# Fitting a minibinder to HisIE

A lone cysteine sits among glutamates on one helix of our target, the bacterial histidine biosynthesis bifunctional protein HisIE. An 80-residue minibinder lies across it. Every structure and binding effect described here comes from computation, with nothing measured at the bench.

Target sequence: MENLETNLIPVIIQHSENKDVLMLGYMNNEALKKTVKSKHIWFYSRSKKRLWEKGESSGNYLKLIDIKSDCDKDALLILAKPEGPTCHTGKDSCFYNDKTNDLKYSNPTILNELFEIIDERKNNPSTNSYTSKLFSQGKDLISQKVIEELCELIVEYNSNEKNSLRVIEEACDLLFHLMVLLSSKDLSIYDISKELEKRKKY

Starting binder: GLTLLEAFKLPLLSFMRAIKDESIKAGFAAIIARRQAEAESDDLGSAIRFAQSAYDEFKERYGEETYERYRRERRAQFRR

Structure prediction before any mutation:
Amino acid sequence: MENLETNLIPVIIQHSENKDVLMLGYMNNEALKKTVKSKHIWFYSRSKKRLWEKGESSGNYLKLIDIKSDCDKDALLILAKPEGPTCHTGKDSCFYNDKTNDLKYSNPTILNELFEIIDERKNNPSTNSYTSKLFSQGKDLISQKVIEELCELIVEYNSNEKNSLRVIEEACDLLFHLMVLLSSKDLSIYDISKELEKRKKY
Amino acid sequence: GLTLLEAFKLPLLSFMRAIKDESIKAGFAAIIARRQAEAESDDLGSAIRFAQSAYDEFKERYGEETYERYRRERRAQFRR
């Protein structure tokens, strides 16, 4: 008869690619062993006093990619690849903004989120989608749009009118089309991030 | 390959295509043609001034609010 320990380790689940923090859970030793063995995330529920596999009811599993300990080895960071929405509410993450009107917050994963939307539209084309039209028309149109948005940004950059919002808007338009270009070559902004990380000096 | 004037014409044509009022669209087409003909060389400065002057004349003739409306409408297509 197994004696379940009450020594629970907090575990933060982070998306392995876009680095979004997905959820917090708790593991005992047996949950950790099952996680490593199955390559799916297992937690311990103190309220139900049992192990549970994330996704066992919904089918939205978390595939184990990597496990990291903190310096005191009393918490874990797990990199995982979700096989669907992580939160039982249907959202990708169990963490989301509610009301933060008094706080200045820049969503650090917004560019990753934009790329995922663009890449999804490559894989699920629609006749009414601008992005789908870019992919279907191919490299010449995509190239033209990148040049077009770059030129628009340069025009605003050189304007004597001090309108920083227009510069930001045109920069966003350029980034969007650059992401389309990357996706059309089966590349991602994560490939760009990897290359930039290689160039980083300590 | 594209000349610099041709490259900087691309955003003007894209903006023109977003204009729904046919009279305003035709007026902008004429502005583009005239400003392109007035460009004296194919250097970067001349190409930037060509595009800037075309937009500036559009705003002068049709108003800043009209310009901003069609800018927003052109961008809105990126969300579909």
């Amino acid at each position: 008869m197994e004696n379940l320990e009450t020594n629970l380790i907090p575990v933060i689940i982070q998306h392995s690619e876009n680095k979004d923090v997905l959820m917090l859970g708790y593991m005992n030793n047996e949950a950790l062993k099952k996680t490593v063995k199955s390559k799916h995330i297992w937690f311990y529920s103190r309220s139900k006093k049992r192990l549970w596999e994330k996704g066992e009811s919904s089918g939205n599993y978390l595939k184990l990619i990597d496990i990291k300990s903190d310096c005191d080895k009393d918490a874990l960071l797990i990199l995982a690849k979700p096989e669907g929405p992580t939160c039982h509410t249907g959202k990708d993450s169990c963490f989301y903004n509610d009301k933060t009107n008094d706080l200045k917050y820049s969503n650090p994963t917004i560019l990753n989120e934009l790329f995922e939307i663009i890449d999804e539209r490559k894989n699920n084309p629609s006749t009414n989608s601008y992005t789908s039209k870019l992919f279907s028309q191919g490299k010449d149109l995509i190239s033209q749009k990148v040049i077009e948005e770059l030129c628009e940004l340069i025009v605003e950059y050189n304007s004597n009118e001090k309108n920083s919002l227009r510069v930001i808007e045109e920069a966003c338009d350029l980034l969007f089309h650059l992401m389309v270009l990357l996706s059309s070559k089966d590349l991602s902004i994560y490939d760009i991030s990897k290359e930039l990380e290689k160039r980083k000096k300590y | 390959g594209l000349t610099l004037l041709e490259a900087f014409k691309l955003p003007l044509l894209s903006f023109m295509r977003a204009i729904k009022d046919e009279s305003i669209k035709a007026g902008f087409a004429a502005i583009i043609a005239r400003r392109q003909a007035e460009a004296e060389s194919d250097d970067l400065g001349s190409a930037i001034r060509f595009a800037q002057s075309a937009y500036d004349e559009f705003k002068e003739r049709y108003g800043e609010e009209t310009y901003e409306r069609y800018r927003r409408e052109r961008r809105a297509q990126f969300r579909r």

Residues numbered up to 80 are the binder's, and those above 100, including that cysteine, C151, are the target's. Each candidate is made from and compared with the incumbent, the best design so far.

## Q52→H/F78→Y

In binder helix 3, Q52 hydrogen-bonds to the target backbone at V155 and N158. In helix 4, F78 rests against Y130, D173 and H177. What's the binding verdict on this pair?

Prediction: Indifferent, with no real change. The starting design stays.

H52 keeps the bond to V155, and Y78 adds hydrogen bonds to K145 and E149. The extra polar contacts bring no net gain.

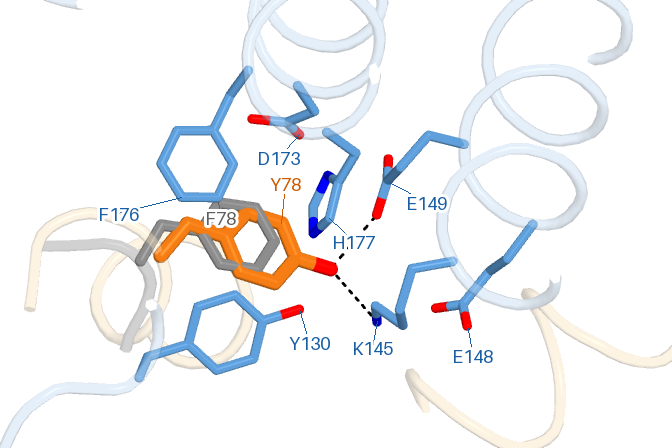
F78→Y, with the old side chain gray, the new one orange, and target residues including Y130, K145 and E149 blue. Each close-up shows one of several predicted models, with close polar atoms joined by dashes; only those that persist from model to model count as bonds in the text.

## A7→Y/R75→N

A7, in helix 1, grazes I147 and C151. R75, in helix 4, forms salt bridges with E169, E170 and D173. Would these mutations hurt binding?

Prediction: Yes, they are expected to hurt.

Y7 leans on I147, while N75 manages only a hydrogen bond to E170, and neighboring R74 switches acidic partners. Removing a positive charge from this acidic cluster is a plausible cost, though Y7 may contribute.

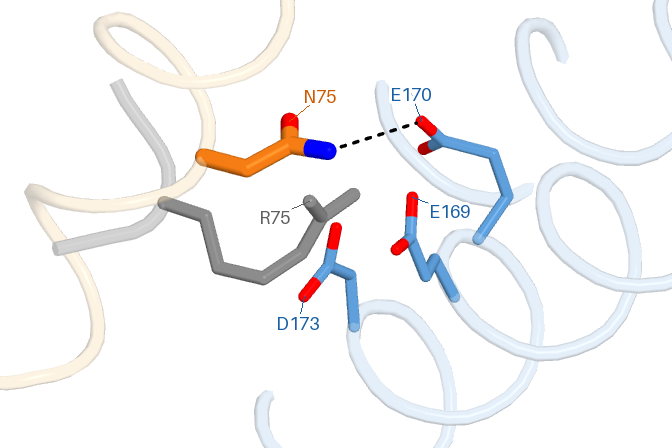
R75→N beside the target's E169, E170 and D173.

## R71→K/F78→M

R71, in helix 4, lies against R166 and pairs with E169 and E170. F78 touches Y130, D173 and H177. Would you expect these swaps to loosen the binder's hold?

Prediction: No, the modelled hold is about the same, and the incumbent stays.

K71 pairs with E152 instead, and M78 still reaches Y130 and H177. Preserving charge at one position and hydrophobic character at the other may be enough.

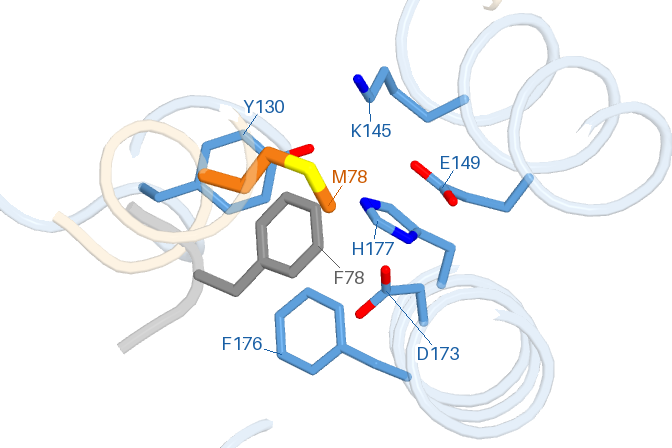
F78→M near the target's Y130, D173 and H177.

## E68→M/R74→H

Along helix 4, E68 forms a salt bridge with R166, and R74 does likewise with E148 and E149. Does binding go down after these mutations?

Prediction: No, it stays roughly level, and neither mutation is kept.

M68 finds no lasting partner and H74 only brushes E148, while R71 gains a bridge to E152. The original bridges appear dispensable or replaceable.

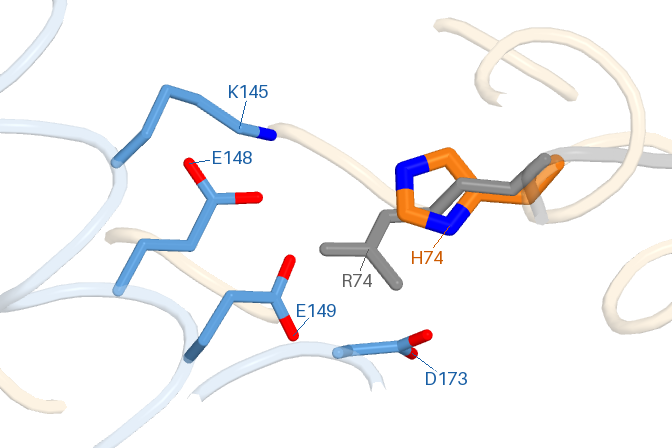
R74→H with the target's K145, E148, E149 and D173.

## A7→Y/R71→Y

Little A7 skims I147 and C151, while R71 bridges to E169 and E170. What's the verdict on tyrosine at both positions?

Prediction: Unfavorable, with weaker computed binding.

Y7 contacts I147, and Y71 replaces the salt bridges with hydrogen bonds. The binder's E64 also loses its bridge to R166. The missing charge may matter, but A7→Y has now appeared in two setbacks and is equally suspect.

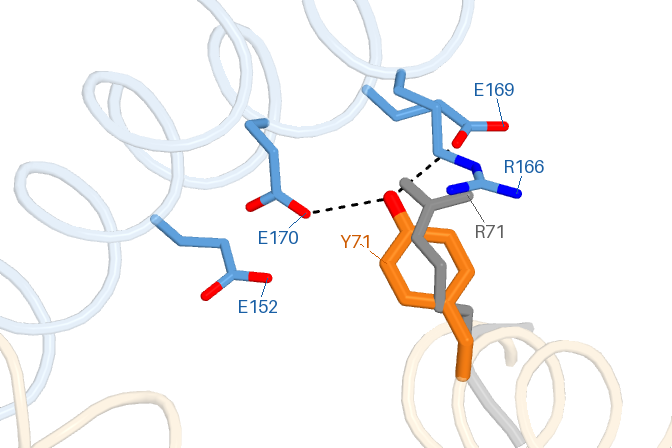
R71→Y among the target's E152, R166, E169 and E170.

## R75→K/R80→F

R75 pairs with E169, E170 and D173. R80, in the binder's terminal loop, uses its backbone to hydrogen-bond with S129 and Y130. Would replacing these arginines hurt how the binder sticks?

Prediction: No, it should actually help. This candidate becomes the incumbent.

K75 retains bridges to E170 and D173, and F80 settles onto I110, L114 and I117. Covering that hydrophobic patch with an aromatic ring probably drives the gain, although neither mutation is tested alone.

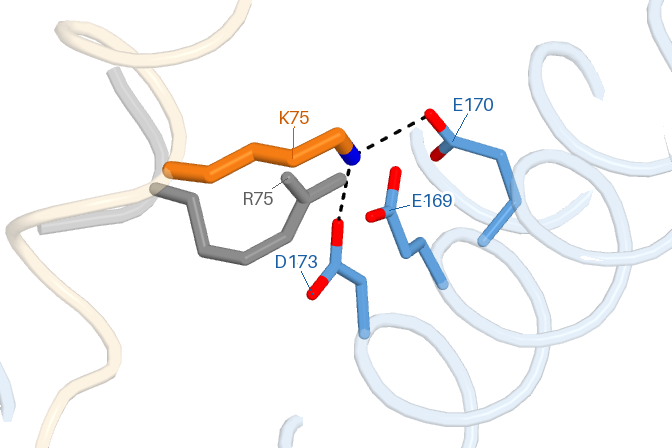
R75→K facing the target's E169, E170 and D173.

## A7→V/F8→M

In helix 1, A7 makes only glancing contact, whereas F8 covers C151, I154 and V155. Would you expect this pair to loosen the hold?

Prediction: Yes, the modelled hold loosens.

V7 remains marginal, M8 reaches only C151, and the binder's L2 and L10 lose contact with I147. A flexible methionine may be unable to seat this region as the broad ring does.

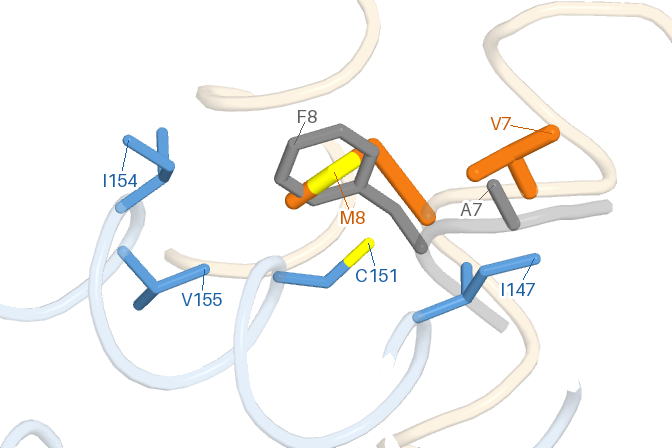
A7→V/F8→M beside the target's I147, C151, I154 and V155.

## R74→K/F78→L

R74 bridges to E148 and E149, and F78 now nestles against Y130, D173, F176 and H177. Does binding drop with these smaller side chains?

Prediction: No, it rises instead. Both mutations join the incumbent.

K74 keeps only the E148 bridge and sits near the similarly charged K145. L78 touches the same residues as its predecessor. These contacts do not explain the improvement.

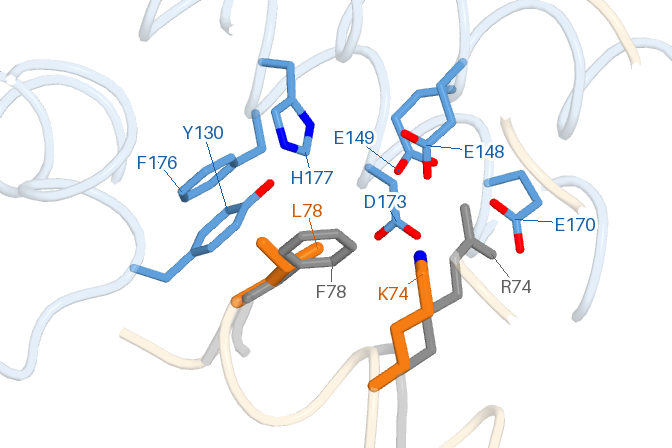
R74→K/F78→L with target residues including Y130, E148, E149, F176 and H177.

## L78→P/F80→M

L78 sits against Y130, D173, F176 and H177, and F80 covers I110, L114 and I117. What's the binding verdict here?

Prediction: Unfavorable, with weaker binding expected.

P78 has no stable contact, M80 touches only L114, and K74 loses its bridge to E148. Proline, lacking a backbone amide hydrogen, may fray helix 4, compounding the thinner hydrophobic coverage.

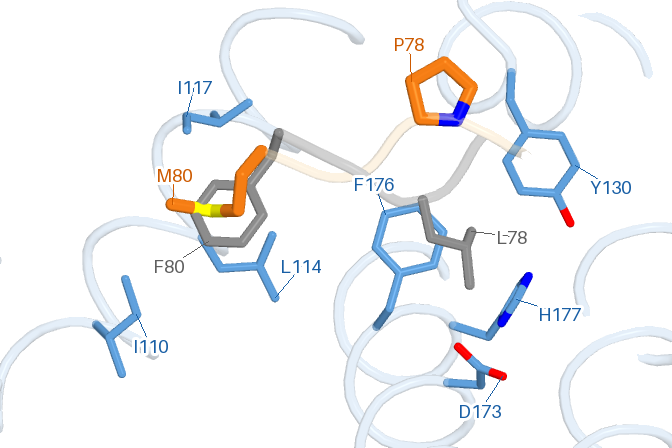
L78→P/F80→M with target residues including I110, L114, I117, Y130 and F176.

## L10→F/Y55→D

L10, in helix 1, lies along Q144, I147 and E148. Y55, in helix 3, hydrogen-bonds to E152 and rests on V155. Would these mutations hurt?

Prediction: Yes, they should weaken binding.

F10 keeps the same partners, but D55 makes no lasting contact. The likelier culprit is therefore aspartate, which gives up the tyrosine's interactions and brings negative charge toward an acidic surface.

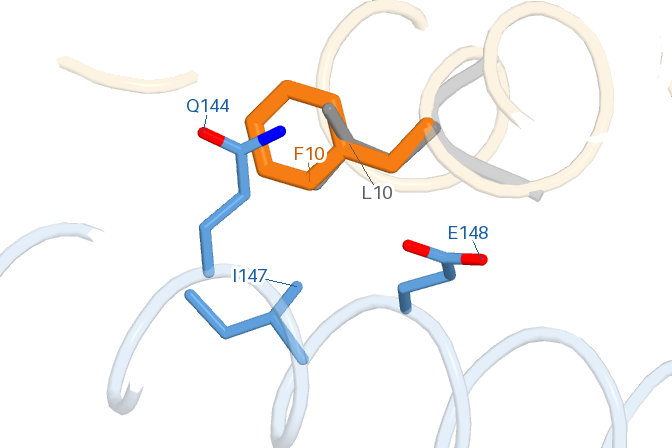
L10→F against the target's Q144, I147 and E148.

## F8→E/F80→Y

F8 covers C151, I154 and V155, while F80 covers I110, L114 and I117. Would you expect more polar replacements to loosen the hold?

Prediction: Yes, it loosens dramatically.

No reliable bound arrangement emerges, so there are no new contacts to interpret. Burying glutamate against a hydrophobic patch is probably costly, and the tyrosine's share is unknown.

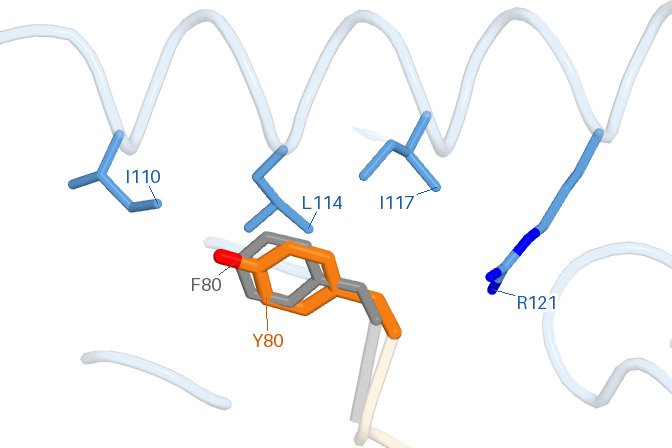
F80→Y with the target's I110, L114, I117 and R121.

## Q52→W/E68→D

Q52 bonds to the backbone of V155 and N158, and E68 pairs with R166. Does binding fall after these swaps?

Prediction: Yes, computed binding falls.

D68 preserves the salt bridge, while W52 touches S159 and forms neither backbone bond. Since the tolerated histidine kept the bond to V155, that interaction may matter.

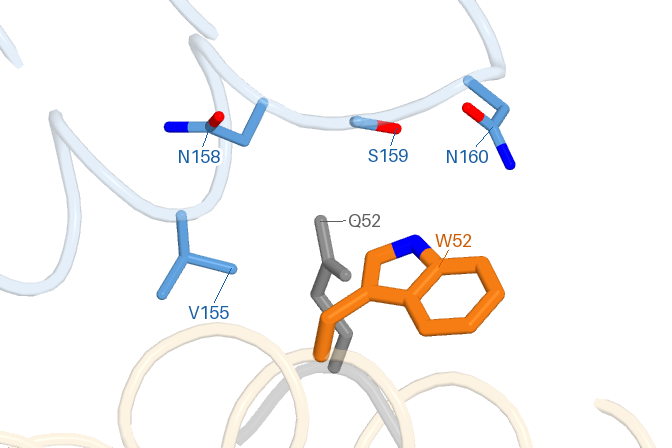
Q52→W near the target's V155, N158, S159 and N160.

## I48→L/F80→E

I48, in helix 3, contacts I154 and N158. F80 lies on I110, L114 and I117. What's the verdict on this combination?

Prediction: Strongly unfavorable, with much weaker modelled binding.

L48 touches I154 and V155. E80 leaves the hydrophobic patch for a salt bridge with R121 and hydrogen bonds to S129 and T131. Such polar contacts compete with water and probably cannot repay the lost burial, though L48 may also contribute.

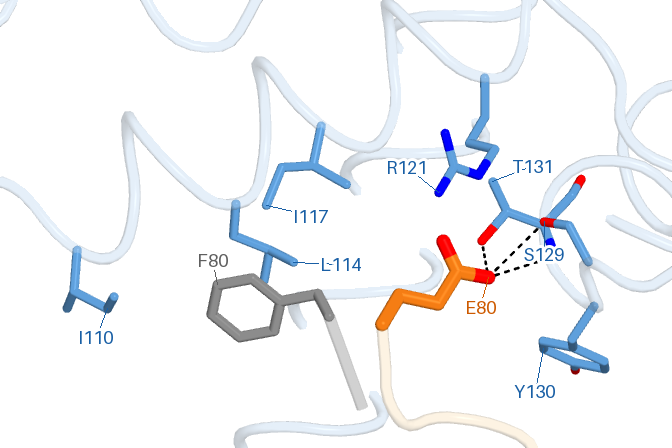
F80→E with target residues including L114, R121, S129 and T131.

## K59→W/L78→Y

K59, in helix 3, sits near another positive charge, R166. L78 contacts Y130, D173, F176 and H177. Would aromatic replacements hurt binding?

Prediction: No, there is likely no real effect. The incumbent stays.

W59 rests against R166, and Y78 again hydrogen-bonds to K145 and E149. As before, the tyrosine's added bonds come with no evident advantage.

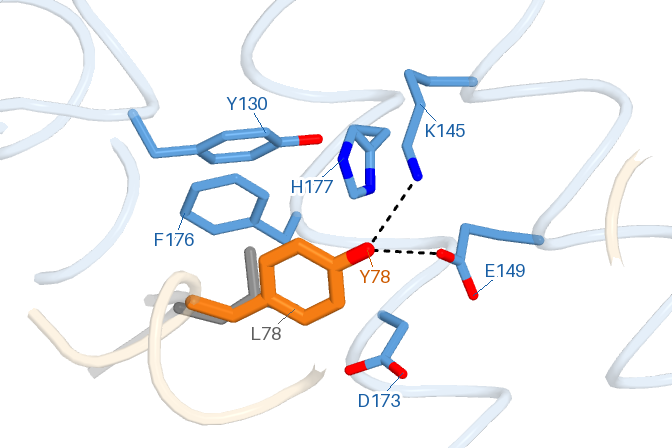
L78→Y among target residues including Y130, K145, E149 and H177.

## P11→E/S14→E

In helix 1, P11 fits against E148, C151 and E152, and S14 hydrogen-bonds to E148. Would you expect glutamates here to loosen the hold?

Prediction: Yes, the computed hold is far looser.

E14 gains a bridge to K145, but it also crowds E148, while E11 sits close to E152. Y55 loses its hydrogen bond too. Repulsion between negative charges is the likely cause.

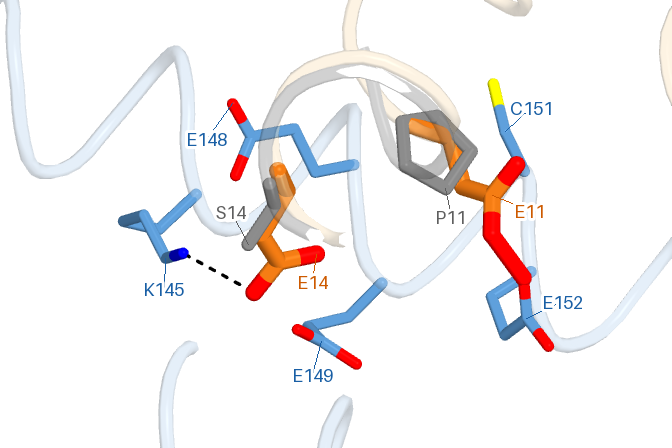
P11→E/S14→E facing the target's K145, E148, E149, C151 and E152.

## R74→K/R75→K/F78→L/R80→F

The best design overall carries these four mutations. It is predicted to bind far better than the start, with a confidently modelled interface.

Final binder: GLTLLEAFKLPLLSFMRAIKDESIKAGFAAIIARRQAEAESDDLGSAIRFAQSAYDEFKERYGEETYERYRREKKAQLRF

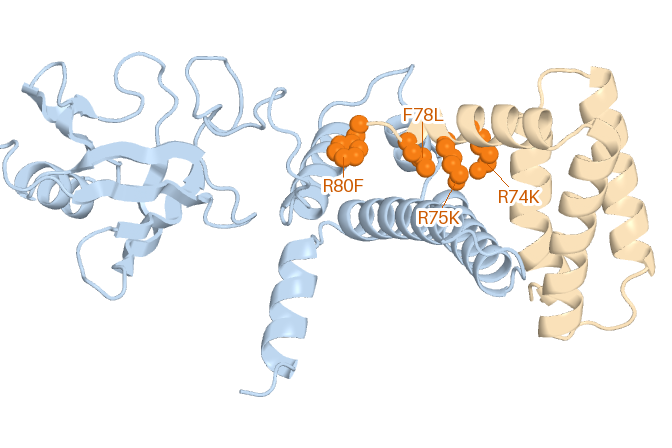
The final complex, with the target pale blue, the binder pale orange and the mutated side chains as orange spheres.

## What HisIE wants from a binder

Because the mutations come in pairs, lessons about single positions are inferences. The predictions favor two phenylalanine anchors: F8 over the target's C151, I154 and V155, and F80 over I110, L114 and I117. Position 78 suits a hydrophobic or aromatic side chain against Y130 and H177. Leucine appears in the best design, but phenylalanine, methionine and tyrosine seem tolerated.

Around the anchors, the predictions favor positive residues at 71 and 75 facing the target's acids, a hydrogen-bond donor at 52 that reaches the V155 backbone, and tyrosine at 55. Lysine serves at 74, although the salt bridges there and at 68 look negotiable.

The changes to avoid are acidic residues at 8, 11, 14, 55 or 80, proline at 78, and probably anything larger than alanine at 7. Above all, the predictions favor keeping the hydrophobic patches covered over collecting extra hydrogen bonds.